The target is a DUF523 domain-containing protein from Bacillota: MEVLVQKGYGILQLPCPETLALGICRPPMNYDDYNTTEHRKLCERLCDIPVQMIRRHHEAGDTLVGMIGIQDSPNCAISGRRGVFMEILLEQLEKVSLPLPRIEVPVEYSEGKPEVQTAFLHELDQWIKEND

The starting binder is a nanobody (VHH) of 120 residues: DVQLVESGGGLVQPGGSLRLSCAASGDFLDVNNMGWYRQAPGKQRELVATISDSGNIRYADSVKGRFTISRDNAKNTVYLQMNSLRPEDTAVYYCNADVALRPRRYNDYWGQGTLVTVSS

In silico complex, binder last:
Amino acid sequence: MEVLVQKGYGILQLPCPETLALGICRPPMNYDDYNTTEHRKLCERLCDIPVQMIRRHHEAGDTLVGMIGIQDSPNCAISGRRGVFMEILLEQLEKVSLPLPRIEVPVEYSEGKPEVQTAFLHELDQWIKEND
Amino acid sequence: DVQLVESGGGLVQPGGSLRLSCAASGDFLDVNNMGWYRQAPGKQRELVATISDSGNIRYADSVKGRFTISRDNAKNTVYLQMNSLRPEDTAVYYCNADVALRPRRYNDYWGQGTLVTVSS
């Protein structure tokens, strides 16, 4: 995030459905634990404001570069088993004709390996320029 | 570039069946999710079904139990078997694919659509 701010890009941070449902001190959970009617309804509510903000930026003529997902996240993965929140968000964006390009943070990034982090930040920079 | 080509639409009586197919072709690294959307006149495009490259499936509630999505990863082809068709299933059906031209970077691609009409 620091790199994006230093380059002057706006960041829309999405609400965390796991924290809102379970709090900060929550156990590790998988896709099946989040794939419930109750959690999906929470995700639908959490998408209302972000989708409206995205629409207003589009209507104002702002460039929408894309979205960042997190590999293997039960809520935010793009590839493999798509995260529950990501499924709902993308569906709502399609309904308003605002599909966005996507980039996915590799699972190894959170393991603190400097070479993975440096390589991904380089990819992110290139991807932003491709979509700007 | 990437092309999605749908086939299998047509006119069918209520209670009938149709099988749609859609092949992705072009210069790409990988195809992630594939799926079907539909748009009836005067309505927004809506999800019908999706299938990931690892076989994870999701259906719209309105088609569960009647429609079956499947894919052939070797051919980058997605199928929609539509059974027990109803007049409200009448729409243009669009193939959608989430395609990576480069690692970890995904975009939506759409076919031109195939018309399905369910009428007596």

The site on the target includes a loop from I78 to R82, a stretch from P99 to P106 containing the strand R102 to E104, and helical surfaces bearing E87, E91, E94, F120, E123, W127 and E130. Numbering runs sequentially along each chain, without an antibody scheme, and residues below belong to the binder unless marked as the target's. All structures and binding effects here, however plausible, are computed rather than measured.

Problem: If the binder carried R104->K/D108->G, both in CDR3, would its binding to the target get stronger?

Solution: No, predicted binding stays about the same. K104 keeps the backbone hydrogen bond with target E104 but loses arginine's contact with target P106 and salt bridge to target E123. G108 gives up the bridge to target R102. A new bridge from R105 to target E123 may partly compensate. The starting design remains the running best.

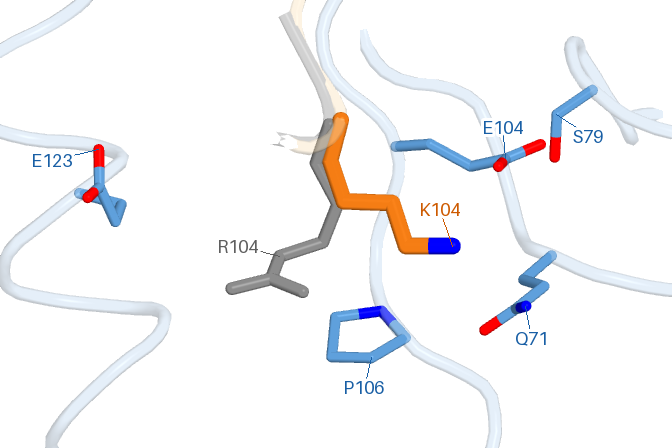
R104->K is shown with the old side chain in gray, the new one in orange, and target residues including E104, P106 and E123 in blue. Here and below, any dashes link polar atoms that lie close in one sampled model; a bond that most other predictions lack is treated as absent in the text.

Problem: Predict the direction in which D98->W/R104->K, in CDR3, shifts affinity for the target.

Solution: Downward; predicted affinity drops sharply. D98 forms salt bridges with target R82 and R102, which a bulky, neutral tryptophan cannot replace. That is a plausible cause, but the candidate cannot be placed reliably on the target, so its contacts are unknown.

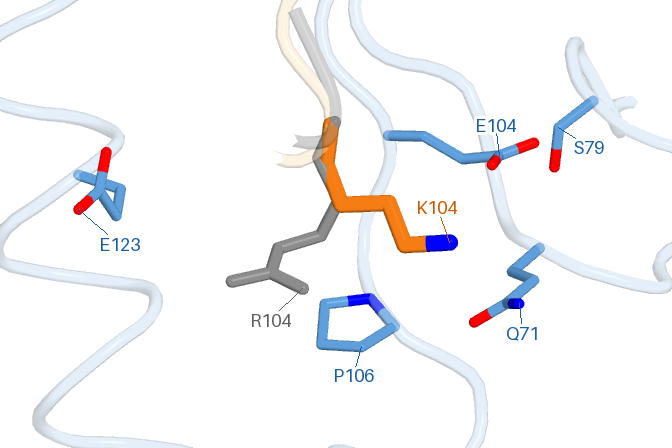
R104->K is shown with target E104, P106 and E123.

Problem: Does D53->G/R105->K/N107->T bring about stronger binding than that of the running best?

Solution: No; modelled binding roughly matches it. In CDR2, D53 only grazes target G80, leaving glycine little to lose. In CDR3, K105 still lies against target I103 and W127 but lacks arginine's polar links to target E123, Q126 and E130, and T107 loosens the contact with target P101. The contacts do not explain why these losses cost so little.

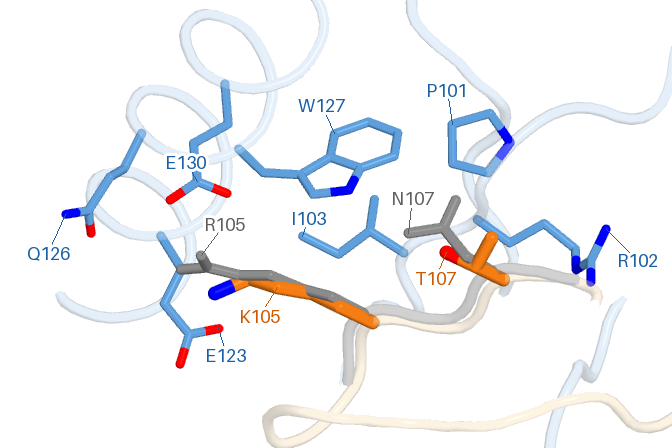
R105->K/N107->T is shown with target P101, I103, W127 and E130.

Problem: Tell me whether R104->K/Y106->Q, in CDR3, affects how the binder binds the target.

Solution: It seems to: predicted binding weakens greatly, and no dependable binding arrangement emerges. In the running best, Y106 rests against target I78 and S79 while its backbone pairs with target R102. Glutamine may lack the broad surface needed to hold this segment in place.

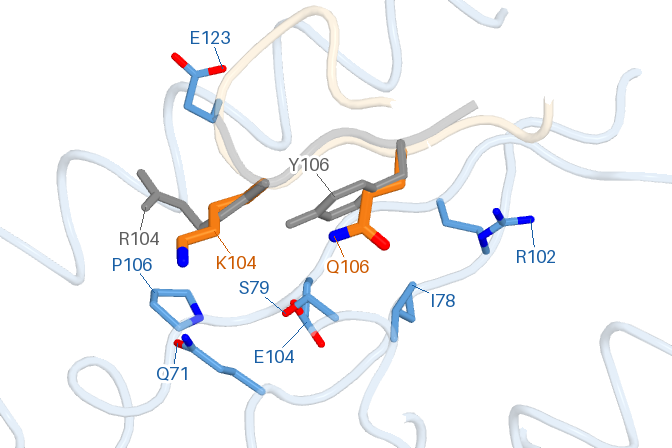
R104->K/Y106->Q is shown with target I78, S79, R102 and E104.

Problem: Predict the outcome of R104->K alone on complex formation with the target.

Solution: It is predicted to leave complex formation essentially unaffected. K104 loses the contacts with target P106 and E123 but keeps its backbone bond to target E104, while R105 picks up the bridge to target E123. This tolerance points to D98->W and Y106->Q as the likely causes of the earlier large drops.

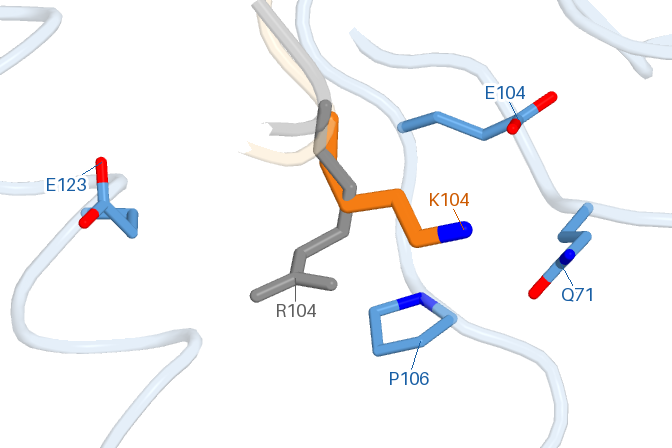
R104->K is shown with target Q71, E104, P106 and E123.

Problem: If the binder carried S52->N/R58->M/R104->Y, would its binding get stronger?

Solution: No, binding is expected to stay about the same. In CDR2, N52 settles against target G80, and M58 exchanges salt bridges to target E87 and E91 for packing against target Y31 and E87. Y104 likewise loses its bridge to target E123 but reaches target F120. The added packing may balance the lost charge pairs.

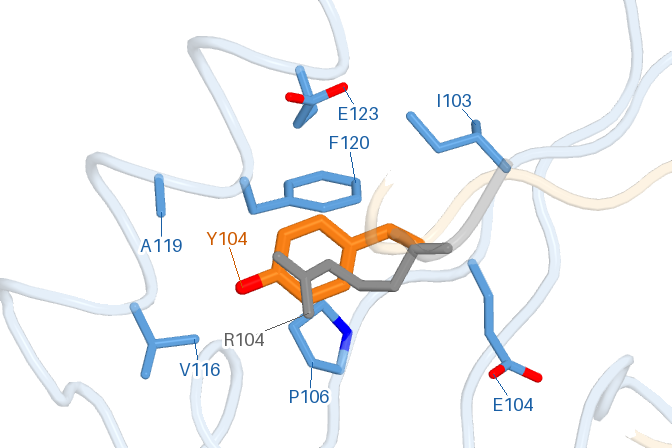
R104->Y is shown with target E104, P106, F120 and E123.

Problem: Predict the direction in which N33->H/S54->N shifts affinity.

Solution: Neither direction; predicted affinity is about unchanged. In CDR1, H33 leans on target R82, which asparagine only brushes. In CDR2, N54 stays at the fringe, near target G80 and R81. These modest changes along the target loop apparently add little.

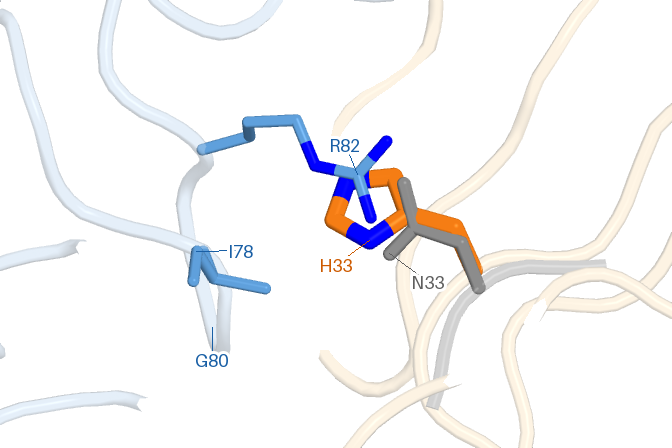
N33->H is shown with target I78, G80 and R82.

Problem: Does D98->E bring about stronger binding than that of the running best?

Solution: Yes, stronger binding is predicted. Glutamate bridges the same target residues as aspartate, R82 and R102, and R58 gains packing against target E87. The extra methylene may let the carboxylate meet both arginines with better geometry. This candidate becomes the running best.

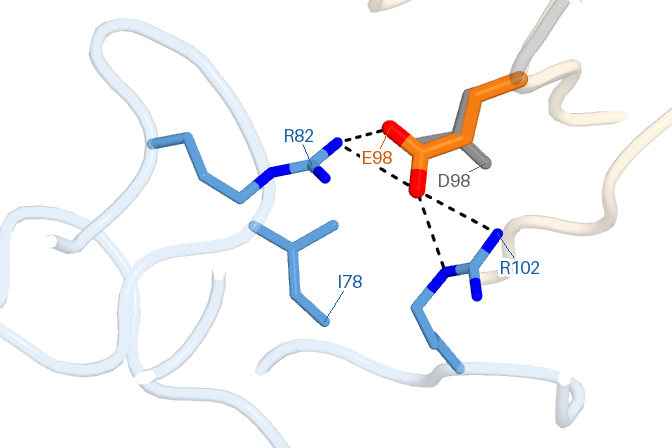
D98->E is shown with target I78, R82 and R102.

Problem: Tell me whether N33->R/N56->Y/R58->K affects how the binder binds the target.

Solution: It seems to: modelled binding improves. In CDR2, Y56 covers target G80 as well as R81, and K58 preserves the bridges to target E87 and E91. R33 lies against target R82 despite their like charges. Broader coverage of the loop may explain the gain, though no single substitution can be credited. All three join E98 in the running best.

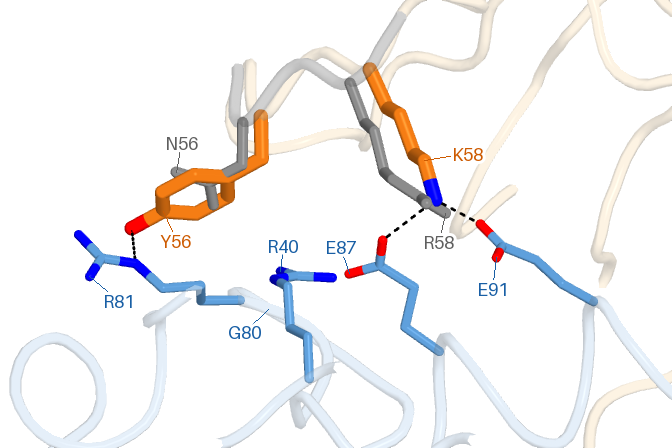
N56->Y/R58->K is shown with target G80, R81, E87 and E91.

Problem: Predict the outcome of N32->R/S54->R/D108->S on complex formation.

Solution: Complex formation is predicted to be strongly disfavoured. In CDR1, R32 loses asparagine's hydrogen bond to the target I78 backbone and its contact with target S79. R54 stays peripheral. S108 replaces the salt bridge to target R102 with hydrogen bonds to target E94 and R102, and R45 loses its bridge to target E94. Both lost contacts and added positive charge near the target's arginines may contribute.

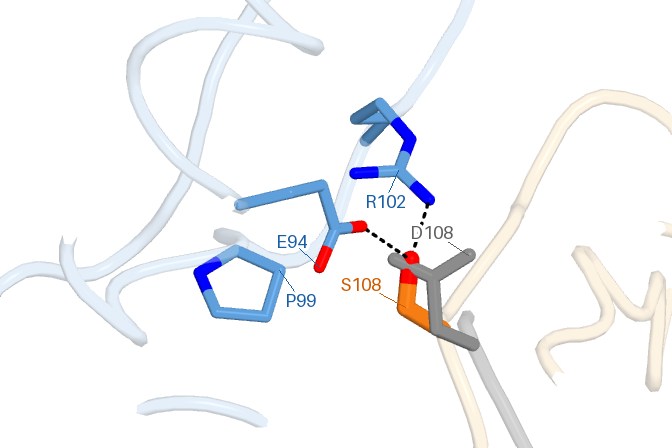
D108->S is shown with target E94, P99 and R102.

Problem: If the binder carried E98->D/R104->H, would its binding get stronger?

Solution: No, it is predicted to weaken instead. D98 still bridges target R82 and R102, while H104 trades the bridge to target E123 for contact with target F120. Undoing the earlier gain at position 98 is a likely cause, although histidine's share is not isolated.

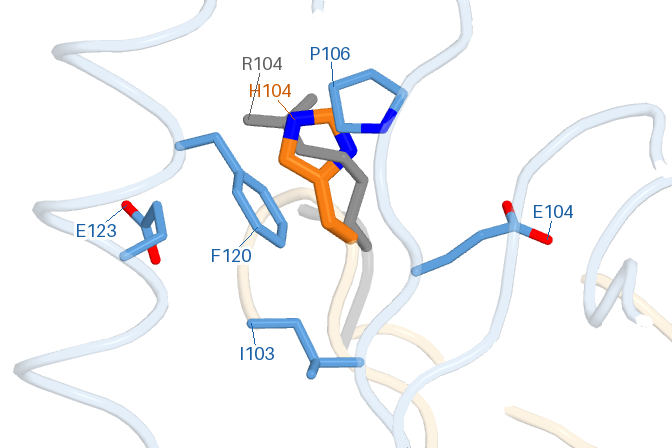
R104->H is shown with target E104, P106, F120 and E123.

Problem: Predict the direction in which R104->H/N107->W shifts affinity.

Solution: Upward; predicted affinity rises. Where N107 meets only target P101, tryptophan spreads across target P99, L100 and P101, a nonpolar patch suited to a large ring system. H104 keeps the backbone bond to target E104 and reaches target F120, while the binder's R102 takes over the bridge to target E123. The wider packing plausibly helps, but the credit belongs to the pair, and both enter the running best.

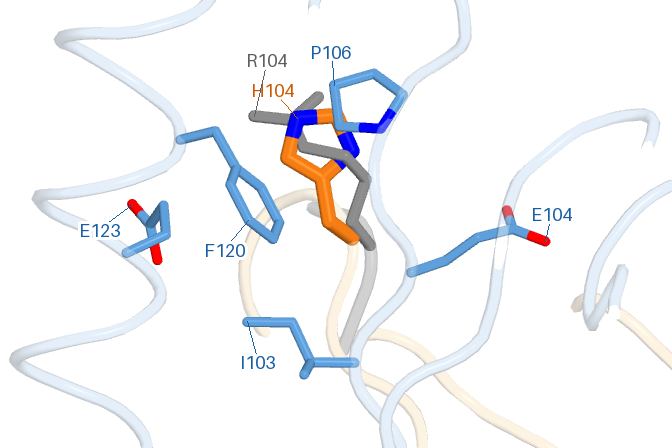
R104->H is shown with target E104, P106, F120 and E123.

Problem: Does E98->Y/R102->Y, in CDR3, bring about stronger binding than that of the running best?

Solution: No, computed binding weakens greatly, and the binder's placement becomes uncertain. Neutral tyrosines cannot reproduce the salt bridges from E98 to target R82 and R102, or from the binder's R102 to target E123. The result echoes the candidate with W98 and suggests a need for an acid there.

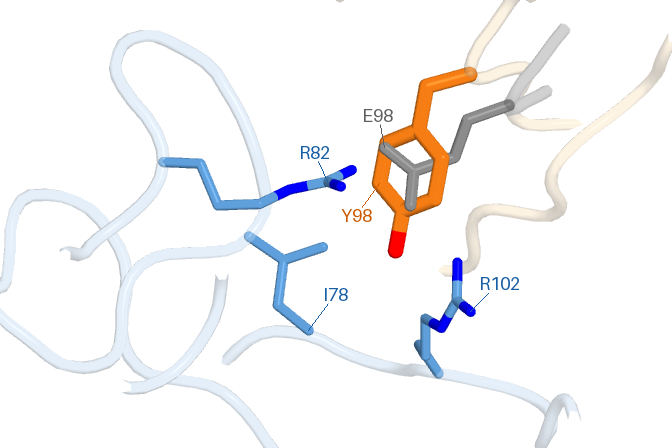
E98->Y is shown with target I78, R82 and R102.

Problem: Tell me whether S54->I/Y106->F affects how the binder binds the target.

Solution: It seems to: predicted binding weakens. F106 retains tyrosine's contact with target I78 and backbone bond to target R102. I54 now presses on target G80, while Y56 loses that contact. Either this exchange or the missing tyrosine hydroxyl could matter; the contacts do not settle it.

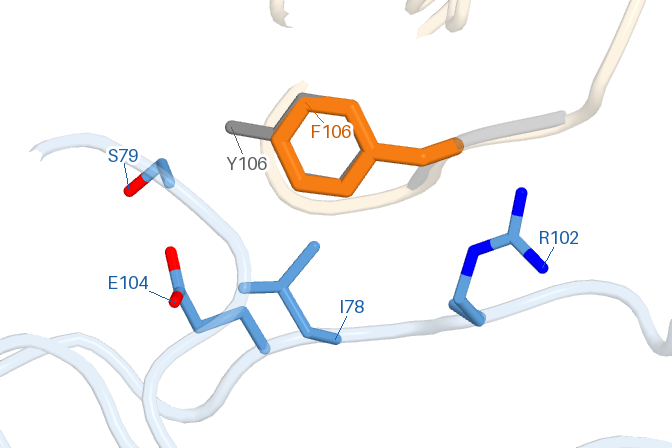
Y106->F is shown with target I78, S79, R102 and E104.

Problem: Predict the outcome of D53->S/S54->E/K58->R, all in CDR2, on complex formation.

Solution: Complex formation is predicted to be largely unaffected. Position 53 makes no lasting contact either way, and E54 only skims target G80 and R81. R58 sits near the like-charged target R40 but bridges target E87 and E91 as lysine does, so either base seems to serve.

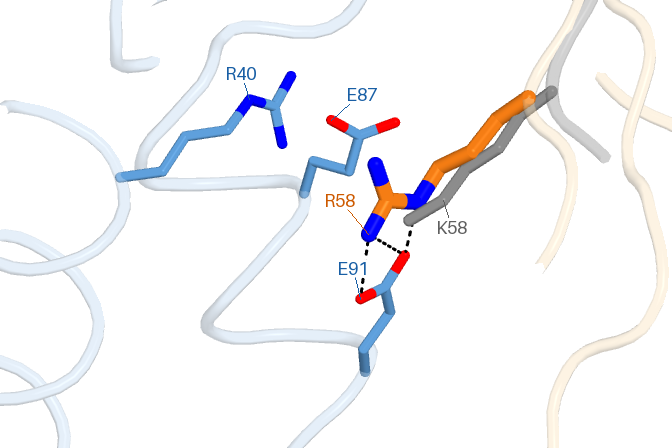
K58->R is shown with target R40, E87 and E91.

Problem: If the binder carried E98->D/R105->K, would its binding get stronger?

Solution: No, it is expected to weaken greatly. D98 keeps its bridges, but K105 loses the one to target E130. Nearby, P103 parts from target E123 and H104 from target F120. Since K105 is tolerated in an earlier candidate that also has D98, the size of this drop may depend on the surrounding substitutions.

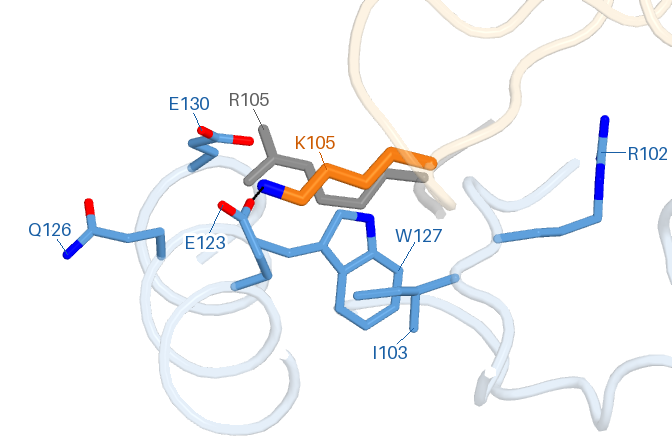
R105->K is shown with target I103, E123, W127 and E130.

Problem: Predict the direction in which Y106->D shifts affinity.

Solution: Downward; predicted affinity drops. Aspartate gains a salt bridge to target R102 but loses the backbone bond to that residue and the packing against target I78. N32 also lets go of target I78 and S79, although R33 gains hydrogen bonds to that loop. A new charge pair apparently cannot replace the ring's fit.

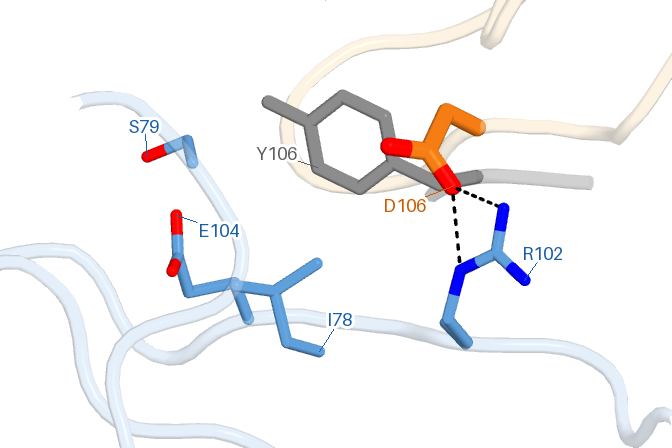
Y106->D is shown with target I78, S79, R102 and E104.

Problem: Does E98->P/D108->E bring about stronger binding than that of the running best?

Solution: No, predicted binding weakens greatly, with no trustworthy model of the complex. Proline removes the acid facing target R82 and R102 and may distort the base of CDR3. E108 keeps the charge with which D108 pairs to target R102, but its separate effect is unknown.

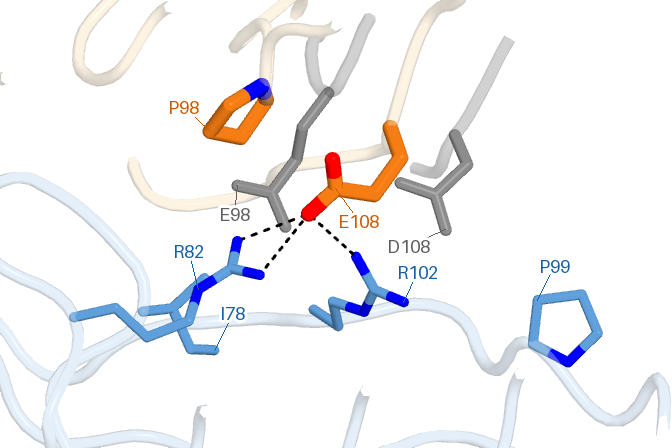
E98->P/D108->E is shown with target R82, P99 and R102.

The best design overall carries N33->R/N56->Y/R58->K/D98->E/R104->H/N107->W and is predicted to bind far better than the start, with a confidently modelled interface.

Its sequence is: DVQLVESGGGLVQPGGSLRLSCAASGDFLDVNRMGWYRQAPGKQRELVATISDSGYIKYADSVKGRFTISRDNAKNTVYLQMNSLRPEDTAVYYCNAEVALRPHRYWDYWGQGTLVTVSS

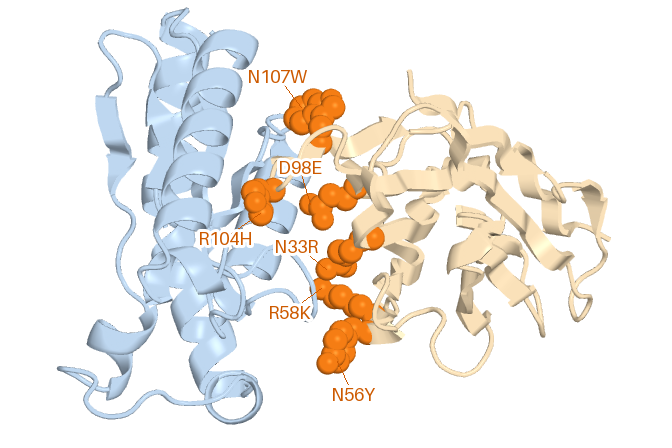
The whole final complex is shown with the target in pale blue, the binder in pale orange, and side chains that differ from the start as orange spheres.

Against this target, the predictions favour a CDR3 that pairs its backbone with the target strand through positions 104 and 106 and places an acid, preferably glutamate, at 98 to meet target R82 and R102. They favour tyrosine at 106 against target I78 and, as a pair, H104 and W107 against the nonpolar patches at either end of the strand, although 104 tolerates several side chains. In the best design, D108 also bridges target R102, and R105 combines packing against target I103 and W127 with bridges to target E123 and E130.

Outside CDR3, the favoured design keeps N32 on the target loop, adds R33 and Y56 alongside it, and offers a base at 58 to target E87 and E91. Positions 53 and 54 show little to gain. The predictions argue against an aromatic residue or proline at 98, a smaller polar residue at 106, and the combination of arginines at 32 and 54 with loss of the acid at 108.